# Mutating an antibody Fv against very short patch repair endonuclease

The starting design is an antibody Fv that sits against helices and strands in the C-terminal part of very short patch repair endonuclease, a DNA repair enzyme. All structures and binding changes here are computational predictions, not experimental observations.

Target sequence: MDKLTPEQRHKNMQAVKSKDSKIELLLRQELWKRGLRYRKNTKSVFGHPDIAFIGKKVAVFCDSEFWHGYDWERRKTDIKSNKDFWISKIERNMARDREVNEYLSAHGWKVLRFWGKQIEKDAAGCADIIEDEVMGNG

Starting design: VH: EVQLVQSGAEVKKPGSSVKVSCKASGGDSSFLGFSWVRQAPGQGLEWMGGIVLASLTANYAQKFQGRVTITADESTSTAYMELSSLRSEDTAVYYCARHDLLPKQAASWGQGTLVTVSS VL: NFMLTQPHSVSESPGKTVTISCTRSSGRFRKLSLYWYQQRPGSAPTTVIYHADKRPSGVPDRFSGSIDSSSNSASLTISGLKTEDEADYYCQSGEGILRNIVFGGGTKLTVL

Folding the sequences together gives this model.
């Protein structure tokens, strides 16, 4: 009997979203320091990238390890409660990520995905890569 | 420190295919892509293609487009390169190299895999 | 498509400084795609410069890299040459992350 209450499930989801917001903010702050002009959370670009340079066609996704299946074959076996719900949700996200990558690439976009750990470890390095794609495309 | 270990040497006939593996082990398992580079006897380095792990997007040198397939398996930290329709001029040492996004780590190289194509 | 041109060979005495050039035929060098590799006979290449001018851990500070925009050329400079520096050196450039990567033809460095 390893089920979370609705209130516990809500709190867990909020904690994950709060961490994800911090990761995304860290990267956006680095881009802002460099004077890079981007749109955040744009609905006008397929897949709703966290950061978009529409004129340069560079799309950036800040992927949470929790939501986007980091080390998925191992982590899938670690899920203890509400297994069908979480497996189904994460696998839908992974399938969606593949669909988005394919669509954007087919339409001339450069797609950059960074894991939350990569951003926490070196947001400036992630921003260097984004800047190179945005400015280096001439 | 990351080590890249490649599969062993192979002898192939013209017209066949070869698949070389490259397994990353040790150190930080976080890495962003693999390059495949070959070197014919007495010749320089030639880029064949690479794969970006985050998007699983492979890019190929135009010369090899249609003959090379590069894949990766994140769960085993292994990249693969398959070259089809082999010819004698494909005789070379095939290297994998790991590319990191983060500036602290340089590209690491595998030990190389000799592929000999002869009748 | 572009090409990278390196001199076929360079030589210099121990203790001196050598510069190996890498000229790109079209388009500009992108710093994050510019690498220099050292290869000793019978061995896999190793990286001595990444991202145009940075050294991996363990590479001596006598190795340095630079770009000259006016000649569209990258350079590997090795000061205080040692006999152990005798090797083949390759530059690499590209047009993005693992996209359109090209190697120079390589330069044989002899330390006399």
């Amino acid at each position: 009997m390893d089920k979370l209450t609705p209130e516990q499930r809500h709190k867990n989801m909020q904690a994950v979203k709060s961490k994800d917001s911090k990761i995304e903010l860290l990267l956006r702050q680095e881009l802002w320091k460099r004077g890079l002009r981007y749109r955040k959370n744009t609905k006008s670009v397929f897949g709703h990238p966290d950061i978009a340079f529409i004129g340069k066609k560079v799309a950036v996704f800040c992927d949470s390890e929790f939501w986007h299946g980091y080390d998925w074959e191992r982590r899938k076996t670690d899920i203890k409660s509400n297994k069908d719900f979480w497996i189904s949700k994460i696998e839908r996200n992974m399938a969606r990520d593949r669909e988005v990558n394919e669509y954007l690439s087919a339409h001339g976009w450069k797609v950059l995905r960074f894991w939350g750990k990569q951003i926490e470890k070196d947001a400036a390095g992630c921003a260097d890569i984004i800047e190179d794609e945005v400015m280096g495309n001439g | 420190e990351v080590q890249l270990v490649q599969s062993g040497a192979e002898v192939k006939k013209p017209g066949s295919s070869v698949k070389v593996s490259c397994k990353a082990s040790g150190g930080d398992s976080s890495f962003l892509g693999f390059s495949w580079v070959r070197q014919a006897p007495g010749q320089g380095l030639e880029w064949m293609g690479g794969i970006v792990l985050a998007s699983l997007t492979a890019n190929y040198a135009q010369k090899f487009q249609g003959r090379v397939t590069i894949t990766a398996d994140e769960s085993t930290s292994t990249a693969y390169m398959e070259l089809s329709s082999l010819r004698s001029e494909d005789t070379a040492v095939y290297y994998c190299a790991r590319h990191d996004l983060l500036p602290k780590q340089a590209a690491s190289w595998g030990q190389g895999t000799l592929v000999t194509v002869s009748s | 498509n572009f090409m990278l041109t390196q001199p076929h060979s360079v030589s210099e005495s121990p203790g001196k400084t050598v510069t190996i050039s890498c000229t790109r035929s079209s388009g500009r060098f992108r710093k994050l795609s510019l690498y220099w590799y050292q290869q000793r006979p019978g061995s896999a290449p190793t990286t001595v410069i990444y991202h145009a001018d940075k050294r991996p851990s363990g590479v001596p500070d006598r190795f340095s890299g630079s770009i000259d925009s006016s000649s569209n050329s990258a350079s590997l400079t090795i000061s205080g040459l040692k006999t152990e520096d005798e090797a083949d050196y390759y530059c690499q450039s590209g047009e993005g992350i693992l996209r359109n990567i090209v190697f120079g033809g390589g330069t044989k460095l002899t330390v006399l």

Binder residues carry H: for the heavy chain or L: for the light chain, and target residues have no prefix. Numbering runs sequentially along each chain and follows no antibody scheme.

In the heavy chain, H:Asp28 forms a salt bridge with Lys121, H:Ala54 rests against Arg113, and framework residue H:Ser75 meets Glu73. The CDR-H3 residues H:Leu101 and H:Leu102 lie against Ile129 and Asp122, respectively. In the light chain, L:Leu32 and L:Ile97 also gather around Ile129, while L:Arg30 pairs with Asp132 and L:Arg99 with Glu133.

Each round compares a variant with its parent, the best design so far.

## Round 1: H:S30G

With H:S30G, predicted binding improves over the parent. This CDR-H1 position only grazes Gln118 as either serine or glycine, so the contacts do not explain the gain. Glycine allows more backbone conformations and may let the loop settle more comfortably. The mutation is carried forward.

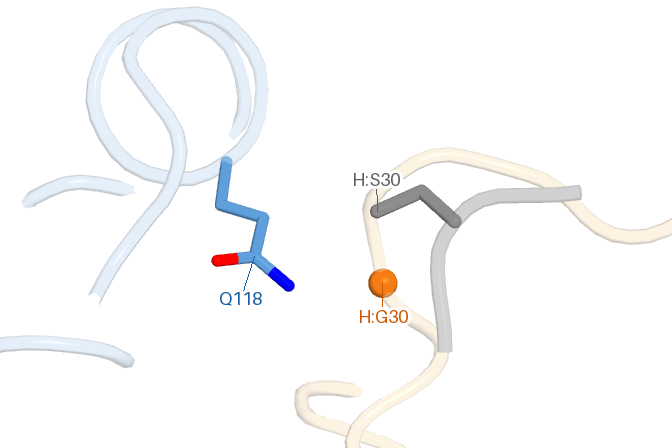
H:S30G near Gln118, with the old side chain gray, the new one orange and target residues blue, as in all close-ups. Dashes in these pictures mark polar contacts in a single prediction; only those that persist from model to model count as bonds in the text.

## Round 2: H:A54E and L:I97K

If H:A54E and L:I97K go ahead, the parent is expected to be by far the better binder. In the parent, H:Ala54 in CDR-H2 touches Arg113, and L:Ile97 in CDR-L3 hydrogen-bonds through its backbone to Glu133. Both mutations put charge on a nonpolar interface position, which may be costly. The variant cannot be placed reliably on the target and is dropped.

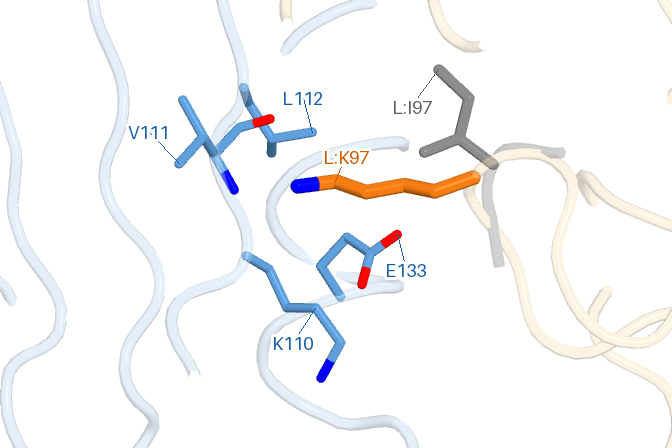
L:I97K overlaid on the parent's pose, near Lys110, Leu112 and Glu133.

## Round 3: H:K104W and L:I97H

Built from the parent, the H:K104W and L:I97H variant is predicted to be much the weaker binder. H:Lys104 in CDR-H3 sits near the similarly charged Lys121. Tryptophan removes that charge but adds bulk, while histidine makes L:97 more polar. No dependable pose emerges to show which change matters, and neither is kept.

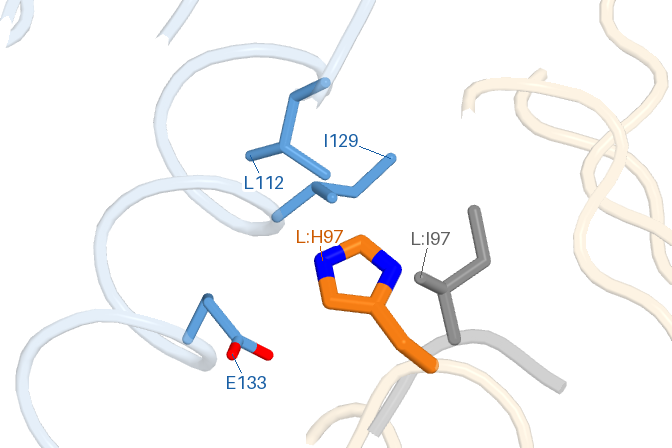
L:I97H with Leu112, Ile129 and Glu133.

## Round 4: H:L101F and L:I97W

Set against the parent, H:L101F with L:I97W is computed to bind far worse. H:Leu101 nestles among Gln118, Gly125, Cys126 and Ile129, and L:Ile97 lies by Glu133. Both replacements are hydrophobic, but their rings may be too large for the space. The variant's placement is too uncertain to confirm this, and the parent stays.

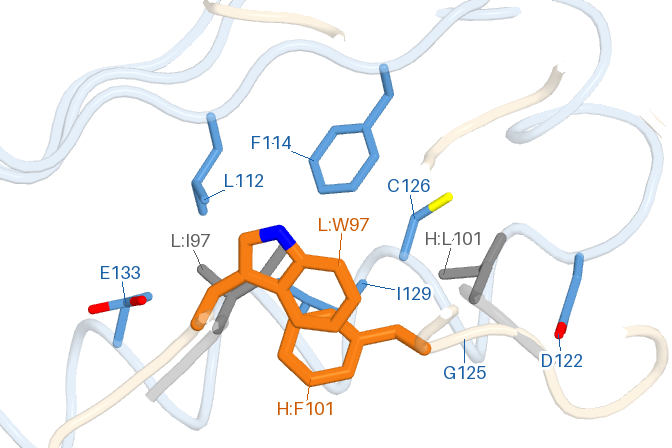
H:L101F and L:I97W with Phe114, Gly125, Cys126, Ile129 and Glu133.

## Round 5: H:S55T and L:E95P

Going by the prediction, H:S55T and L:E95P leave the antibody binding far less tightly. H:Ser55 in CDR-H2 contacts Asn101, whereas L:Glu95 has no lasting target partner. Proline could distort CDR-L3 without touching the target, but the variant has no trustworthy pose to reveal the cause. Both mutations are dropped.

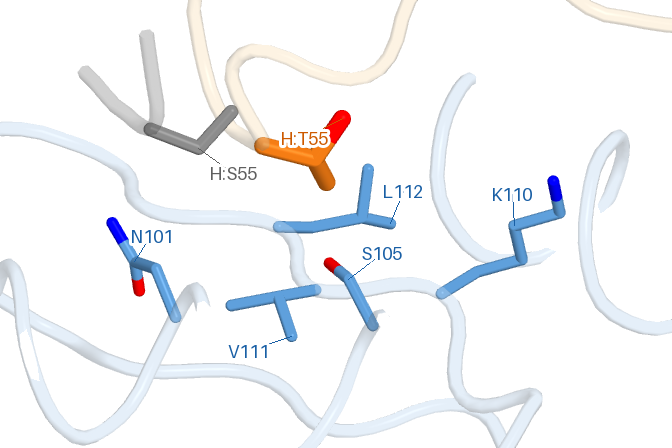
H:S55T with Asn101, Ser105 and Val111.

## Round 6: H:S29W and L:L32H

With H:S29W and L:L32H, predicted binding deteriorates versus the parent. H:Trp29 trades serine's backbone hydrogen bond to Gln118 for contact with Tyr70 and Trp115. In CDR-L1, L:Leu32 covers Asp128, Ile129 and Asp132, but histidine only brushes Asp128.

The binder also shifts. H:Leu32 reaches Ile129, H:Ala54 leaves Arg113, and L:Arg30 loses its salt bridge and hydrogen bond to Asp132. These losses plausibly outweigh the new aromatic contacts, and the parent stays.

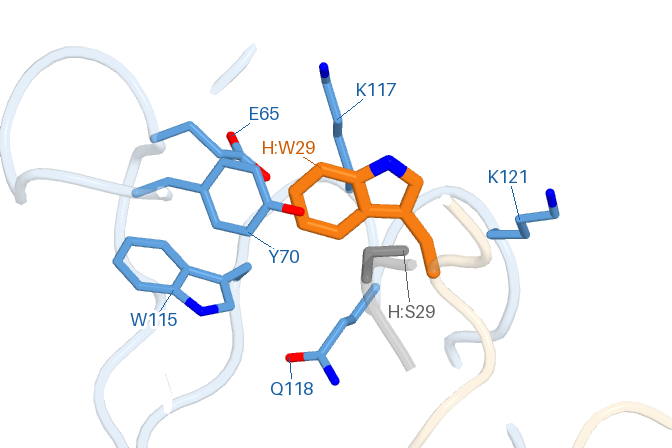
H:S29W with Tyr70, Trp115 and Gln118.

## Round 7: L:L32Y

If L:L32Y goes ahead, the parent is expected to remain the better binder. Tyrosine hydrogen-bonds to Asp128 and stays against Asp132, but gives up leucine's contact with Ile129. Elsewhere, H:Ser29 meets Tyr70 and H:Leu101 meets Phe114. The nonpolar contact with Ile129 seems worth more than these additions, and leucine is retained.

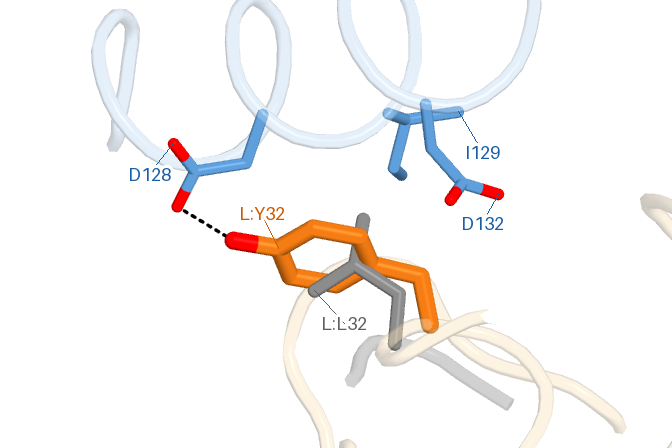
L:L32Y with Asp128, Ile129 and Asp132.

## Round 8: H:A54R

The H:A54R variant, built from the parent, is predicted to be the stronger binder. Alanine reaches only Arg113. Arginine keeps that contact, extends along Trp115 and forms a salt bridge with Asp63, which probably offsets having its positive charge near Arg113. H:Leu102 also gains contact with Gln118, and L:Ile97 settles against Glu133. The mutation joins H:S30G in the parent.

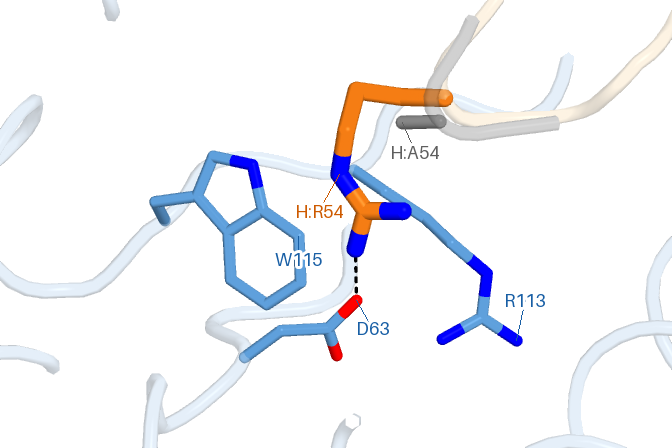
H:A54R with Asp63, Arg113 and Trp115.

## Round 9: L:F29Y

Set against the parent, L:F29Y is computed to bind about equally well. L:Phe29 in CDR-L1 only skims Asn137, in the target's terminal loop, and tyrosine makes no persistent contact. The added hydroxyl apparently finds no useful partner, and the parent is unchanged.

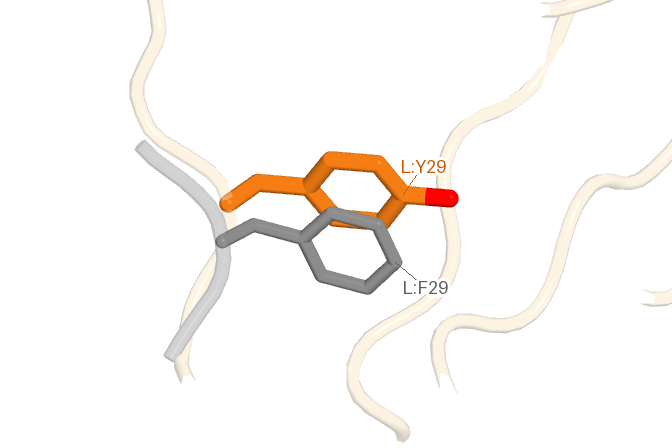
L:F29Y, with no target residue near enough to be drawn.

## Round 10: L:R28L

L:R28L is expected to leave the antibody binding about as tightly. L:Arg28 has only a glancing contact with Asn137, and leucine has no stable one. Even removing a charge seems to matter little at this edge of the interface. The mutation is not kept.

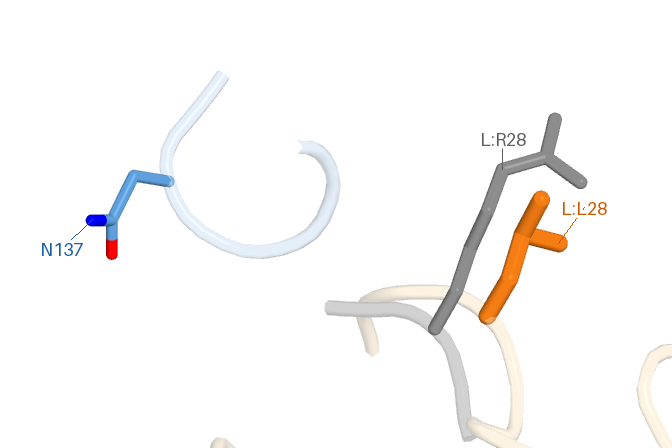
L:R28L with Asn137.

## Round 11: H:T57W

With H:T57W, predicted binding holds steady versus the parent. This CDR-H2 threonine hydrogen-bonds to Ser105, whereas tryptophan lies against Lys110 and Glu133. H:Ser55 gains a hydrogen bond to the Val111 backbone, and L:Arg30 reaches Met135. The exchange appears roughly even, and threonine stays.

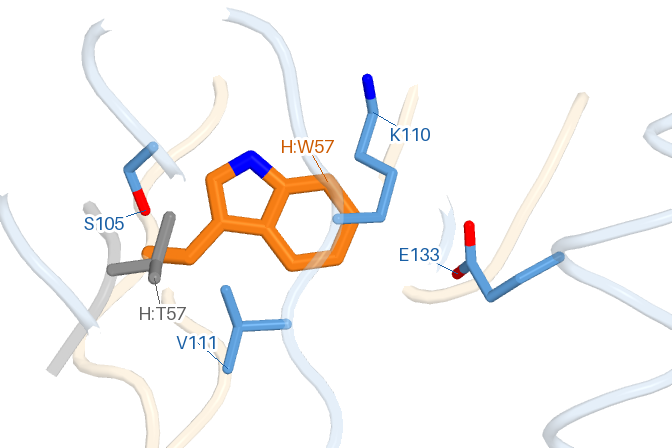
H:T57W with Ser105, Lys110, Val111 and Glu133.

## Round 12: H:S55L and L:R30Y

If H:S55L and L:R30Y go ahead, the variant is expected roughly to match the parent. H:Leu55 adds Arg113 to serine's contact with Val111. L:Tyr30 gives up arginine's salt bridge and hydrogen bond to Asp132, but spreads over Asp132, Met135, Gly136 and Asn137, hydrogen-bonding to the backbones of Met135 and Asn137. L:Arg99 also no longer sits close to the positive charge of Lys110. Gains and losses may cancel, and neither mutation is kept.

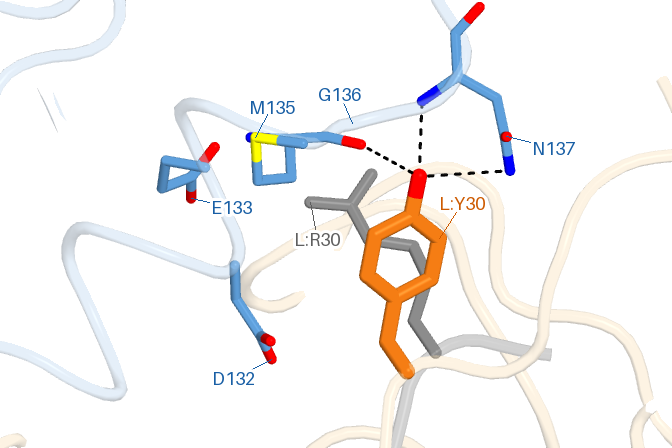
L:R30Y with Asp132, Met135, Gly136 and Asn137.

## Round 13: H:R54V

Made from the parent, the H:R54V variant is predicted to be the weaker binder. Valine still touches Arg113 and makes a backbone hydrogen bond to Asn101, while H:Asp28 pairs with Lys121. The short side chain reaches neither Asp63 nor Trp115, which likely explains the decline. Arginine stays.

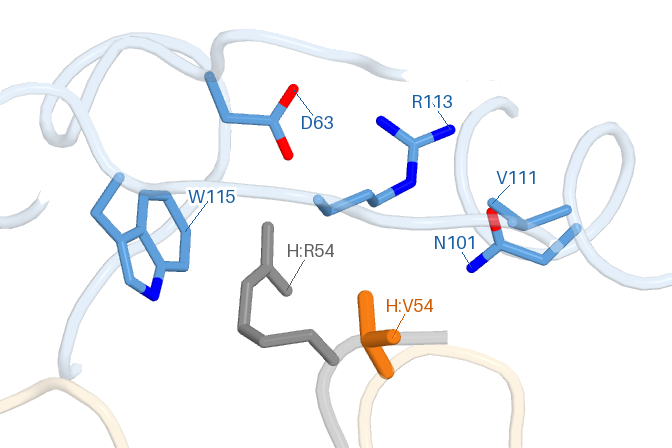
H:R54V with Asp63, Asn101, Arg113 and Trp115.

## Round 14: H:R54I

Compared with the parent, H:R54I is computed to bind worse. Isoleucine lies against Arg113, Phe114 and Trp115 but cannot form the Asp63 salt bridge. H:Ser55 also loses Val111, and L:Ile97 loses its hold on Glu133. Because the Trp115 contact survives, the result suggests that hydrophobic contact alone does not replace the charge pair. Arginine is again retained.

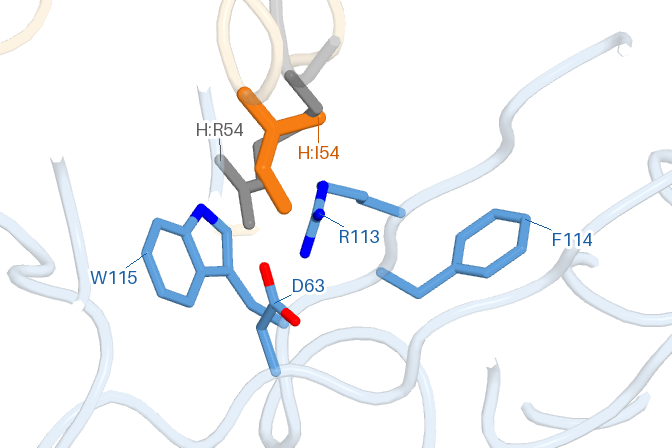
H:R54I with Asp63, Arg113, Phe114 and Trp115.

## Round 15: L:L32Y

On the parent that now carries H:Arg54, L:L32Y is expected to leave the antibody binding less tightly. Leucine touches Ile129 and Asp132, while tyrosine touches Asp128 and Asp132. A new backbone hydrogen bond from H:Ser29 to Gln118 apparently does not compensate. As in rounds 6 and 7, the decline accompanies this position's loss of Ile129, and leucine stays.

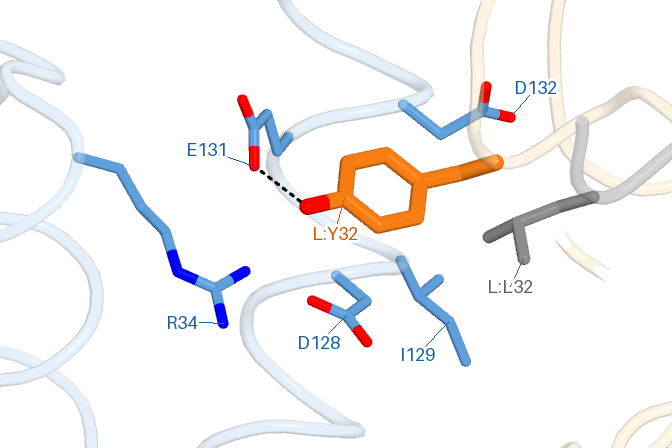
L:L32Y with Asp128, Ile129, Glu131 and Asp132.

## Round 16: H:F31Y and H:S55I

With H:F31Y and H:S55I, predicted binding improves over the parent. H:Phe31 in CDR-H1 has no consistent target contact, but tyrosine settles against Phe114 and Ile129. H:Ile55 keeps serine's contact with Val111 and adds Asn101 and Arg113. Both plausibly bury more surface, though neither is tested alone, so the credit cannot be divided. Both are carried forward.

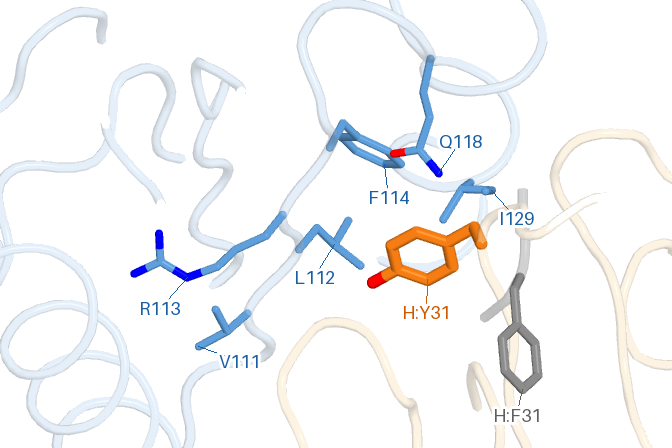
H:F31Y with Leu112, Phe114, Gln118 and Ile129.

## Round 17: H:L101N and L:I97K

If H:L101N and L:I97K go ahead, the parent is expected to be much the better binder. H:Asn101 still touches Ile129, but with a polar amide in place of a hydrocarbon. L:Lys97 keeps the backbone hydrogen bond to Glu133 yet loses isoleucine's close fit against Ile129 and Glu133.

Although H:Arg54 gains a backbone hydrogen bond to the target's Asn101, H:Tyr31 loses Ile129, and H:Leu102 loses Phe114 and Gly125. Together the polar replacements seem to loosen the hydrophobic center of the interface, and both are dropped.

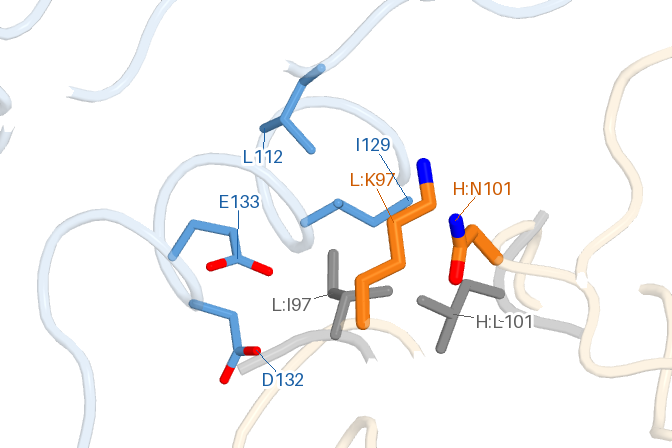
L:I97K and H:L101N with Leu112, Ile129, Asp132 and Glu133.

## The resulting design

The best design of the series is the round 16 variant, carrying H:S30G, H:F31Y, H:A54R and H:S55I. It is predicted to bind far better than the start, and its interface is modelled with confidence.

Final design: VH: EVQLVQSGAEVKKPGSSVKVSCKASGGDSGYLGFSWVRQAPGQGLEWMGGIVLRILTANYAQKFQGRVTITADESTSTAYMELSSLRSEDTAVYYCARHDLLPKQAASWGQGTLVTVSS VL: NFMLTQPHSVSESPGKTVTISCTRSSGRFRKLSLYWYQQRPGSAPTTVIYHADKRPSGVPDRFSGSIDSSSNSASLTISGLKTEDEADYYCQSGEGILRNIVFGGGTKLTVL

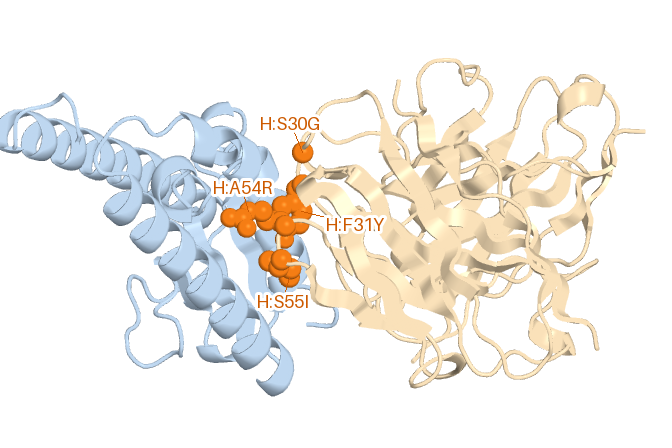
The whole final complex, with the target pale blue, the binder pale orange and side chains that differ from the start as orange spheres.

## What this target wants from a binder

The predictions favor a hydrophobic center around Ile129 and Phe114, supplied by aliphatic side chains at H:101, H:102, L:32 and L:97 and the ring of H:Tyr31. Beside it, H:Ile55 covers Val111 and Arg113, though its benefit is seen only together with H:Tyr31. Glycine is preferred to serine at H:30.

Around that center, they favor positive side chains that reach the target's acidic residues. H:Arg54, paired with Asp63, is the best supported, outranking alanine, valine and isoleucine. H:Lys104 pairs with Asp128, L:Arg99 with Glu133 and L:Arg30 with Asp132, although L:Tyr30 is tolerated alongside H:Leu55. The substitutions tried at L:28, L:29 and H:57 make little difference.

The predictions argue against giving up the Asp63 salt bridge or replacing L:Leu32 with a ring that misses Ile129. They also discourage polar or bulky replacements at L:97 and H:101, with the caution that these positions are only ever changed in double mutants.